Our target was a bacterial protein containing a DUF5678 domain. The site was mostly helical, with a short strand and neighboring loops, and it mixed hydrophobic side chains with charged ones.

The target sequence: MTDKKRFLEKNSILIKEFDRYVLEHPAFANKIPDNALVVMHLEGDDEFNNWAKETAQSVAEKDNPIVYVTITELKPVRSRIEKLKLELAA

The starting binder, an antibody Fv: VH: QVQLVQSGAEVKKPGASVKVSCKASGYNIKKYIMNWMRQAPGQGLEWMGWISAFLDYATYADKFQGRVTFTLDTSISTAYMELSRLRSDDTAVYYCARSDSSRYFLGSYPGIWGQGTLVTVSS VL: DVVMTQSPLSLPVTLGQPASISCRSSQSLGESGVNSWLHWYLQKPGQSPQLLIYLASNRASGVPDRFSGSGSGTDFTLKISRVEAEDVGVYYCMQTWGLPHTFGQGTKLEIK

Predicted structure:
Amino acid sequence: MTDKKRFLEKNSILIKEFDRYVLEHPAFANKIPDNALVVMHLEGDDEFNNWAKETAQSVAEKDNPIVYVTITELKPVRSRIEKLKLELAA
Amino acid sequence: QVQLVQSGAEVKKPGASVKVSCKASGYNIKKYIMNWMRQAPGQGLEWMGWISAFLDYATYADKFQGRVTFTLDTSISTAYMELSRLRSDDTAVYYCARSDSSRYFLGSYPGIWGQGTLVTVSS
Amino acid sequence: DVVMTQSPLSLPVTLGQPASISCRSSQSLGESGVNSWLHWYLQKPGQSPQLLIYLASNRASGVPDRFSGSGSGTDFTLKISRVEAEDVGVYYCMQTWGLPHTFGQGTKLEIK
């Protein structure tokens, strides 16, 4: 239960990162067949990757080729604050 | 060919529970997410959550957490939604809807809908 | 929660004329055509909702080509090129980008 929620949340995050990547690389989306089942993998996370693979295989239909998108590197998380101002109320 | 047939209208008193059934035909209920929505009279649609046999998992919108339970009986291809501690503002038509496939195996959306089940909660 | 705002809420249209419905989300629903998690439904009078458009721009099976969807990010549009009598009902946009999934308030299309 907890692992399933964690995997679902990670999968959602990776899909969103892939969406942003395709925005910056619009020709990339054309490489994916329309009827493909797209499965996100993150290199180095075997537990997640095994879960994603097994889940996708359990639901894939005969006419759904499975396409793995393996993210080999993610940029580190950083603060999005570009500027700030500190004011003391007195 | 894909069809969802829901149980009939119900009238309940506040504090009671209701269990709505949704019988699926024309597909394998184990391979698709089943969504539940409701619509109060004269109002818009509200997503309540979904259940998946293949994930062995259910998720609920926060406002229903603790009051709603989704179950599946895959042997008779039937989904159930049970809502407890009913209040008058739970009066609504309740819908089941099977998710269609998307490009991502979990990025899905309601496709085929059941006919709806009116649940009226009144004193 | 992602808030979905539709406009207009009431849309009287003359038969044969075009119609356009806007849906704006409080956060991005995807910036590419592959990943725009925005869908359109029509609820005809007395009926359950039916899927019209999925993933912003794809027509569901059996939906006439006079219906089209467009947009990305936070701004989405449903267009009907020539309104017919059977198009009467309430149109909803829905996001499945985040949990909980949420609908717009609905747009009631009527023939005037």

No measured affinities lie behind anything that follows; the structures and the outcomes are all predictions. I'll mark heavy-chain residues with H: and light-chain residues with L:, and leave target residues unprefixed. Numbering runs sequentially along each chain, not by an antibody scheme.

In the starting model, CDR-H3 lay against the target strand around V38 and the helices beside it. CDR-H2 reached K4 and L8, along with T55 and V59, while the light chain met I15, K16 and D19. Each step modified the best design so far, which I'll call the incumbent, and was compared with it.

## Step 1: H:Y104N

H:Y104N scored far below the incumbent. This CDR-H3 tyrosine had rested against I15, F18 and V38, a hydrophobic patch spanning a helix and the strand. With asparagine, the antibody could not be placed on the target with confidence. A short, polar side chain probably could not cover that patch as the ring had. We kept the starting design.

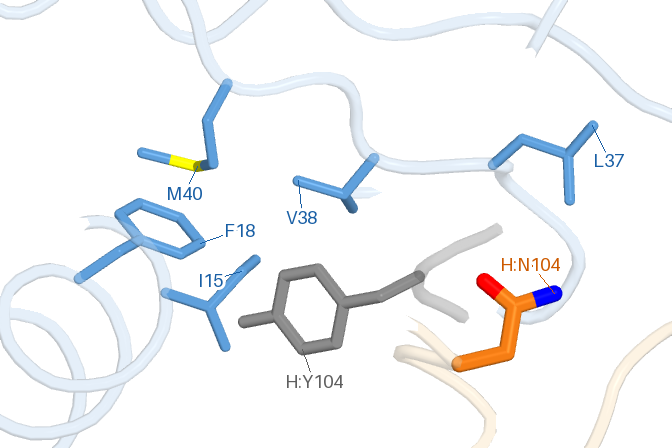
H:Y104N near I15, F18 and V38, with the old side chain in gray, the new one in orange and target residues in blue. Each close-up shows one of several predicted models, with close polar atoms joined by dashes; a bond that most other predictions lack is treated as absent in the text.

## Step 2: L:E31K

L:E31K was predicted to impair binding and was dropped. The glutamate, in CDR-L1, had made no consistent contact, and the variant had no reliable docking, so contacts don't explain this one. Reversing the charge may have been unfavorable near the target's R20, but that is an inference.

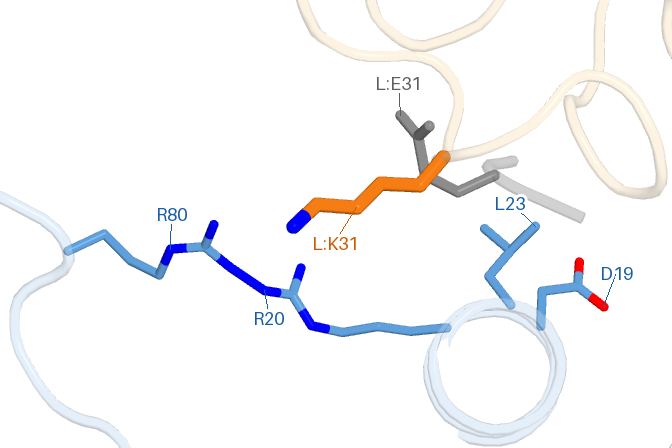
L:E31K with target residues D19, R20, L23 and R80.

## Step 3: H:W50M

In CDR-H2, H:W50M brought a predicted loss. The tryptophan had only grazed L8, yet with methionine the arrangement of the complex became uncertain. Perhaps the broad, rigid ring supported the neighboring binding loops in a way a flexible chain could not. The tryptophan stayed.

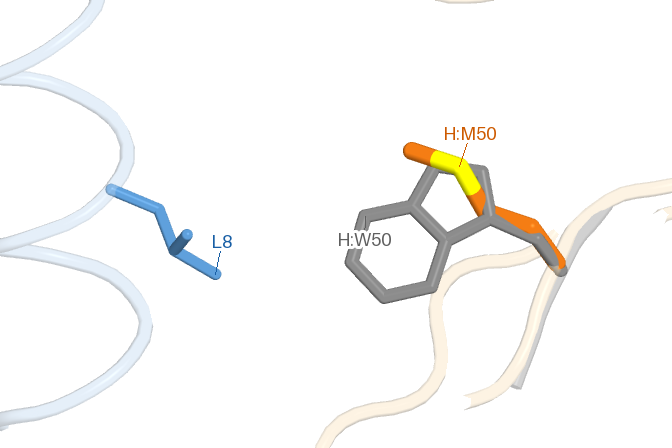
H:W50M beside L8, with the variant laid onto the earlier design's pose.

## Step 4: H:Y32A + H:Y57L + H:F105W

H:Y32A + H:Y57L + H:F105W was predicted to be tolerated, scoring about level with the incumbent. In CDR-H1, alanine gave up only a glancing touch on E61. In CDR-H2, H:Y57 had lain against K4, K5 and L8, whereas leucine just brushed L8. In CDR-H3, H:F105 had contacted L37, V39, W51, A52 and T55, and tryptophan kept only W51 and T55.

Nearby, the backbone hydrogen bonds linking H:L55 and H:D56 to K4 disappeared, while H:D56 gained packing against that lysine. You might have expected a penalty from this thinner interface, and the contacts don't say why none appeared. With no gain, the substitutions were not carried forward.

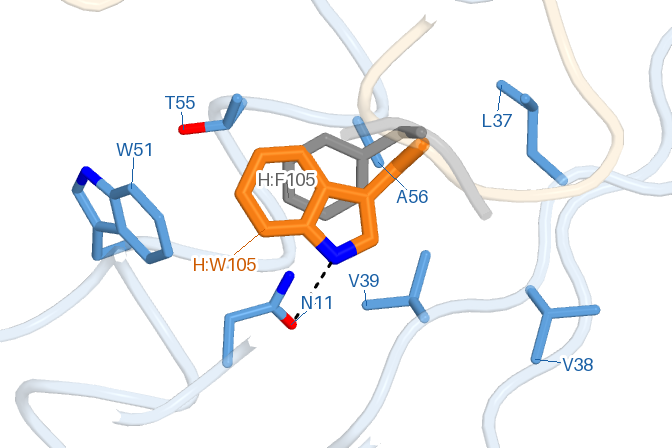
H:F105W among target residues including L37, V39, W51 and T55.

## Step 5: H:Y104V

H:Y104V was predicted to be severely damaging. The tyrosine's contacts with I15, F18 and V38 gave way to a model with no dependable binding geometry. Valine is hydrophobic, but it is short and branches close to the backbone. Taken with the asparagine result, this suggested that the patch needed reach as well as a nonpolar surface. The incumbent stood.

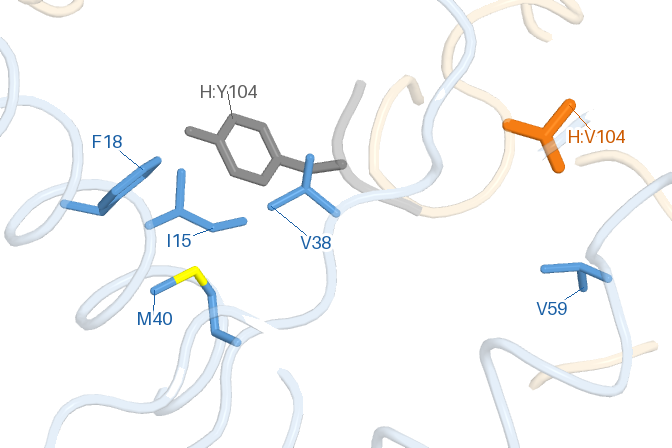
H:Y104V superimposed on the earlier pose, near I15, F18 and V38.

## Step 6: H:S52A + H:Y104F + L:W97F

A large predicted loss followed H:S52A + H:Y104F + L:W97F, and we kept none of them. H:S52, in CDR-H2, had lacked a steady partner, H:Y104 had covered its hydrophobic patch, and L:W97, in CDR-L3, had leaned on K16. The variant could not be docked reliably.

Each change looked conservative: two removed a hydroxyl and one shrank an aromatic ring system. Because they came together, we can't assign the loss to any one, or conclude that the tyrosine's hydroxyl was essential.

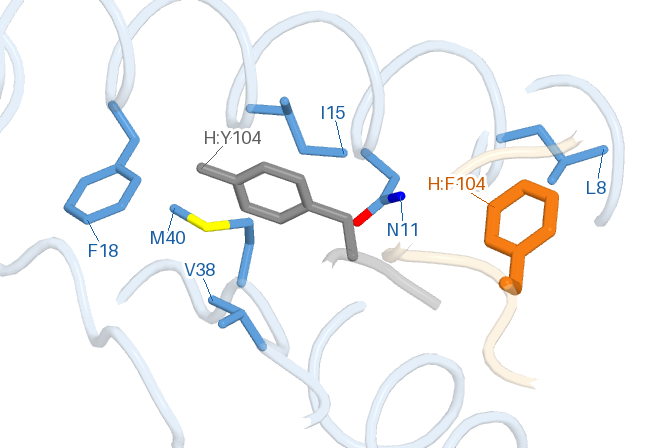
H:Y104F laid onto the earlier pose, with N11, I15, F18 and V38 among the residues drawn.

## Step 7: H:D56N + H:Y57R + L:N35Y

H:D56N + H:Y57R + L:N35Y was predicted to destabilize the complex greatly. H:D56 had held K4 through a salt bridge and a backbone hydrogen bond, with H:Y57 lying over K4, K5 and L8. In CDR-L1, L:N35 had touched D19 and hydrogen-bonded to it.

No trustworthy model of the new contacts emerged. Removing a negative charge and adding a positive one beside two lysines could have been costly, as could crowding D19 with a tyrosine, but this step did not separate those possibilities. All three were discarded.

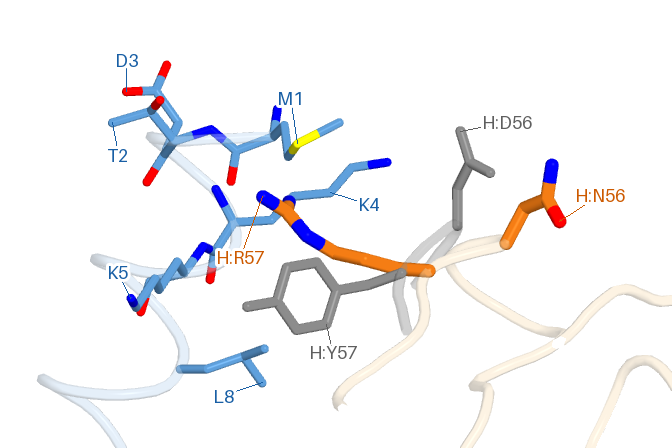
H:D56N + H:Y57R overlaid on the earlier pose, near K4, K5 and L8.

## Step 8: H:R103Y + H:Y104G + L:W37Y

H:R103Y + H:Y104G + L:W37Y scored far below the incumbent, which remained in place. H:R103, in CDR-H3, had contacted I32, D34 and V38, forming a salt bridge to D34 and a main-chain hydrogen bond with V38. H:Y104 and the framework residue L:W37 had both rested on I15. The variant's placement was unresolved. Glycine removed the side chain at H:104 altogether, a plausible cost given the earlier small replacements, though the other substitutions may have contributed.

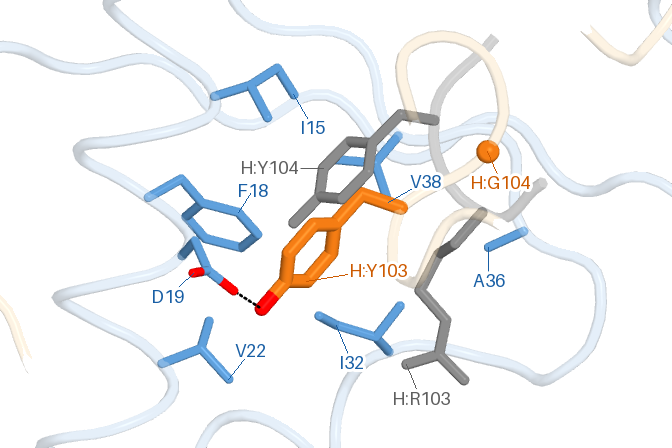
H:R103Y + H:Y104G with target residues including I15, F18, I32 and V38.

## Step 9: H:R103W

On its own, H:R103W was predicted to impair binding sharply, and it was set aside. Arginine had offered both a flexible stalk for packing and a charged tip for D34. Tryptophan has plenty of surface but neither that flexibility nor that charge, which may be why no convincing bound arrangement was found.

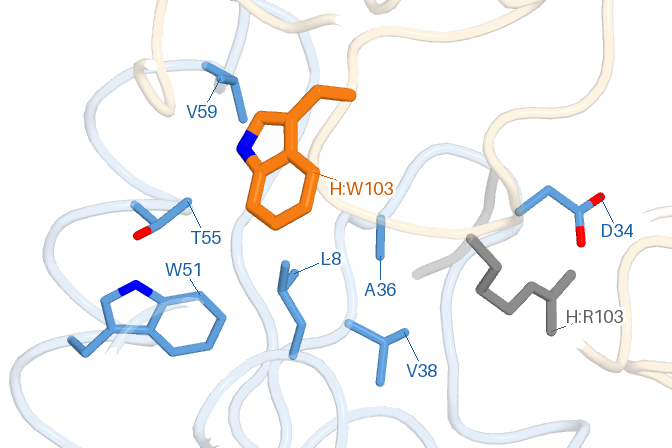
H:R103W placed on the earlier pose, near D34, A36 and V38.

## Step 10: L:W97L

L:W97L produced a large predicted loss. The tryptophan had lain against K16, and with leucine the model no longer settled on a clear binding mode. A lysine's long hydrocarbon stem can pack well against a flat aromatic face, and the smaller, branched leucine probably made a poor substitute. The incumbent was unchanged.

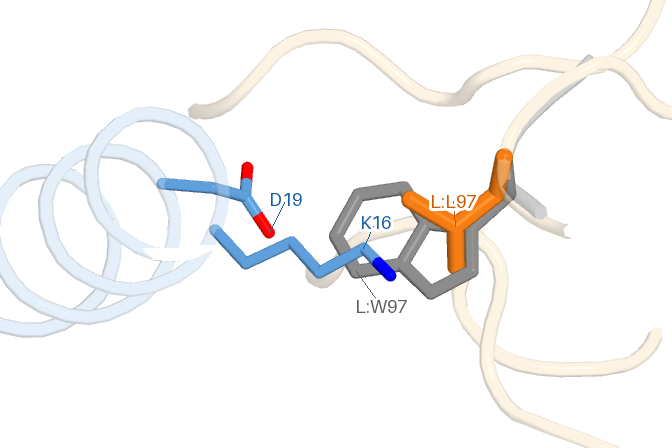
L:W97L overlaid on the earlier pose, beside K16 and D19.

## Step 11: H:R103Y

H:R103Y, now without its companions from step 8, was predicted to be highly damaging. In place of the arginine's contacts with I32, D34 and V38, we had no interface reliable enough to read. Both aromatic replacements had fared badly, suggesting a preference for positive charge, a slender shape, or both. Arginine stayed.

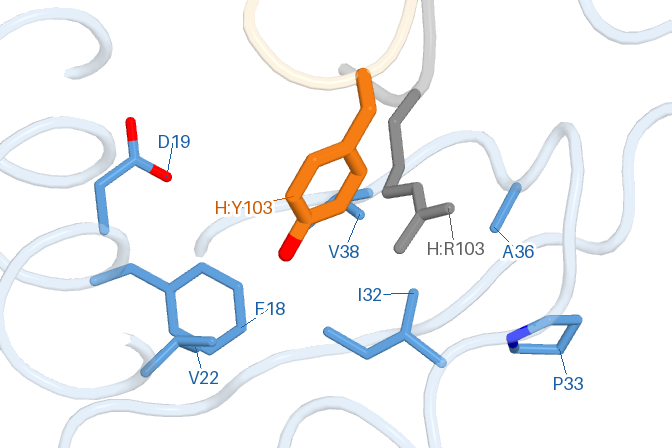
H:R103Y among target residues including F18, V22, I32 and V38.

## Step 12: H:L55Q

With H:L55Q, the design scored far below the incumbent and was not kept. This CDR-H2 leucine had nestled against L8 while its backbone hydrogen-bonded to K4. The glutamine variant could not be positioned with any certainty. Since glutamine offers the same backbone groups, the likelier problem was a polar amide at a leucine-to-leucine contact.

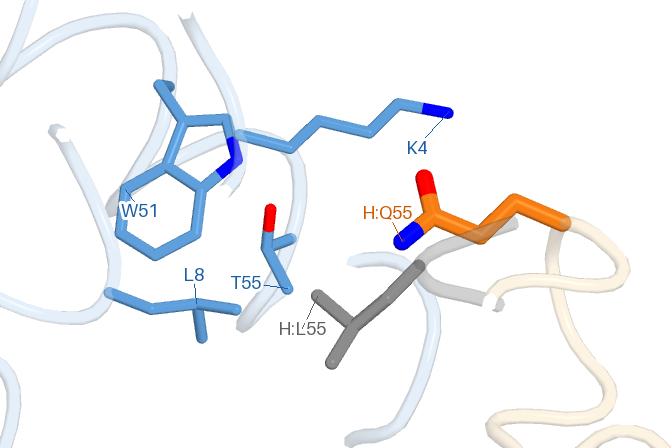
H:L55Q superimposed on the earlier pose, with K4, L8, W51 and T55.

## Step 13: H:S101R

H:S101R was predicted to improve binding. The serine, in CDR-H3, had made no lasting contact with the target. Arginine packed against V59, donated a hydrogen bond to its backbone and formed a salt bridge with E61. Its length presumably brought a surface within reach that serine could not touch.

Elsewhere in the loop, H:F105 gained backbone hydrogen bonds with N11 and V38, while H:R103 lost its packing against V38 and H:L106 lost its contact with L8. This variant became the incumbent.

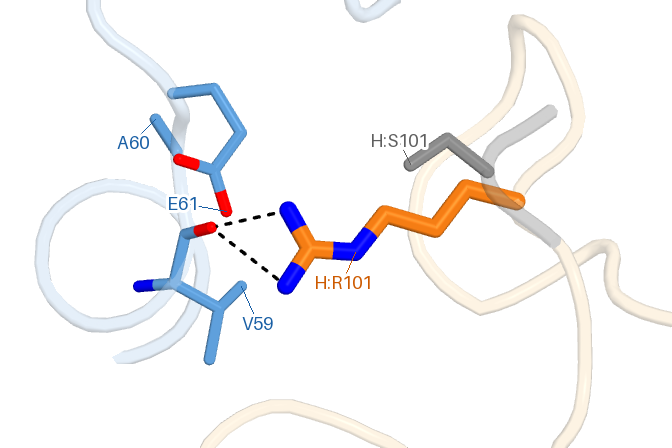
H:S101R with target residues V59, A60 and E61.

## Step 14: H:G107Q

H:G107Q gave a large predicted gain. The glycine, also in CDR-H3, had had no regular partner, and the glutamine only skimmed I15. L:W37 picked up packing against K16, while contacts between H:F105 and W51 and between L:E31 and L23 were lost.

Those changes hardly account for so large an effect. Glycine leaves a backbone very flexible, so replacing it may have helped hold the loop in its binding shape. The new incumbent carried H:S101R + H:G107Q.

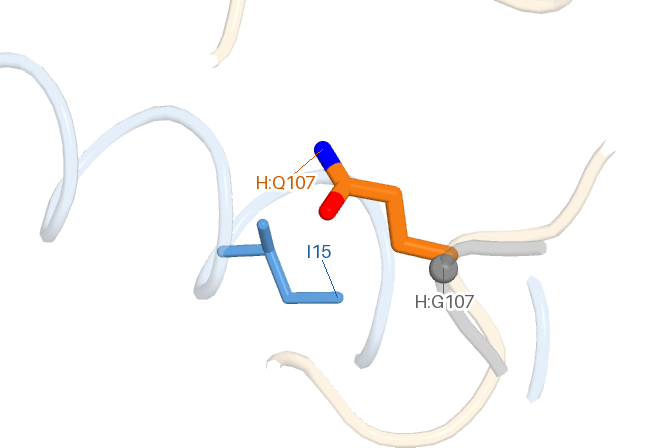
H:G107Q beside target residue I15.

## Step 15: H:Y104W

H:Y104W was predicted to destabilize the complex. Tryptophan kept the tyrosine's contacts with I15 and V38 but lost F18. Around it, H:R103 gained a hydrogen bond to the backbone of P33 and H:Q107 settled against I15, while L:W37 lost its packing with K16. In these surroundings, the larger ring seemed to fit the patch less completely. We stayed with the design from step 14.

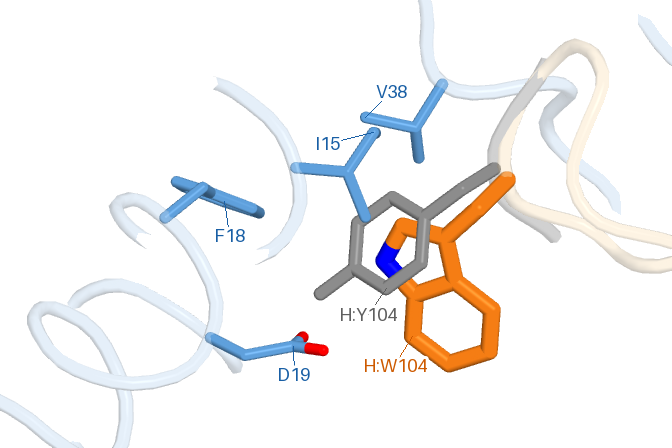
H:Y104W with target residues I15, F18, D19 and V38.

## Step 16: H:S102G + H:Y104W + L:W97Y

H:S102G + H:Y104W + L:W97Y was predicted to be advantageous and became the incumbent. This time H:W104 covered I15, F18 and V38, and also packed against D19 and hydrogen-bonded to it. Glycine at H:102 brushed L37, as serine had. L:Y97 preserved the packing and backbone hydrogen bond that L:W97 had by then been making with K16.

Elsewhere, packing appeared between H:D56 and K4, H:F105 and W51, and L:W37 and D19. H:R101 lost its salt bridge to E61, and L:N35 stopped packing against D19 but kept its hydrogen bond.

Notice that the same tryptophan had been a predicted loss on its own. The nearby glycine may have let the loop seat the ring differently, or the smaller light-chain aromatic may have eased the fit. Neither was tried alone, so the gain belonged to the combination.

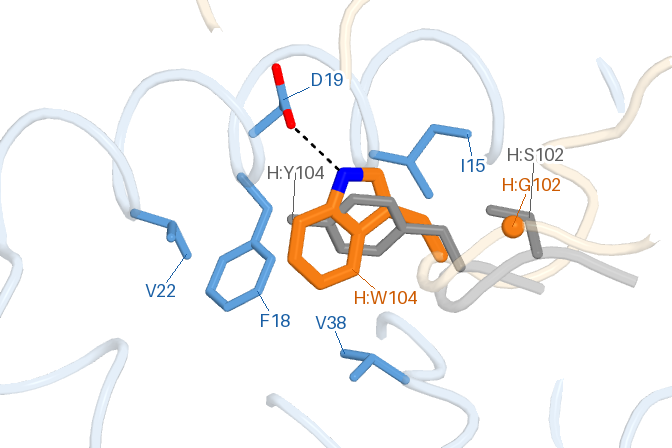
H:S102G + H:Y104W with target residues I15, F18, D19, V22 and V38.

That design was the best overall. It carried H:S101R + H:S102G + H:Y104W + H:G107Q + L:W97Y, scored far above the start, and had a confidently predicted interface.

Its sequence: VH: QVQLVQSGAEVKKPGASVKVSCKASGYNIKKYIMNWMRQAPGQGLEWMGWISAFLDYATYADKFQGRVTFTLDTSISTAYMELSRLRSDDTAVYYCARSDRGRWFLQSYPGIWGQGTLVTVSS VL: DVVMTQSPLSLPVTLGQPASISCRSSQSLGESGVNSWLHWYLQKPGQSPQLLIYLASNRASGVPDRFSGSGSGTDFTLKISRVEAEDVGVYYCMQTYGLPHTFGQGTKLEIK

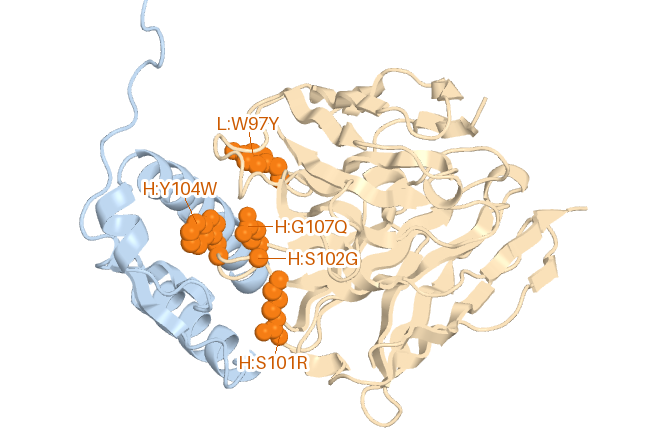
The whole final complex, with the target in pale blue, the binder in pale orange and the side chains that differ from the start as orange spheres.

So what did this target want from a binder? The predictions favored a CDR-H3 that paired its backbone with V38, through H:R103 and H:F105, and set aromatic rings on the adjoining hydrophobic surfaces. At H:104, that meant a large ring over I15, F18 and V38: tyrosine, or tryptophan when accompanied by H:S102G + L:W97Y. H:F105 covered L37, V39, W51 and T55. Arginine was favored at H:103 and at H:101, where it reached V59, and glutamine was strongly favored over glycine at H:107.

Around that center, the favored designs kept hydrophobic H:F54 against T55 and V59, H:L55 and H:Y57 against L8, and acidic H:D56 beside K4. In the light chain, they placed tryptophan or tyrosine at L:97 against K16, L:W37 against I15, and a hydrogen-bonding L:N35 at D19. In the final model, acidic L:E31 also paired with R20.

The predictions argued against small side chains at H:104, aromatics at H:103, glutamine at H:55, leucine at L:97 and a charge reversal at L:31. They also favored keeping H:W50, even though it scarcely met the target.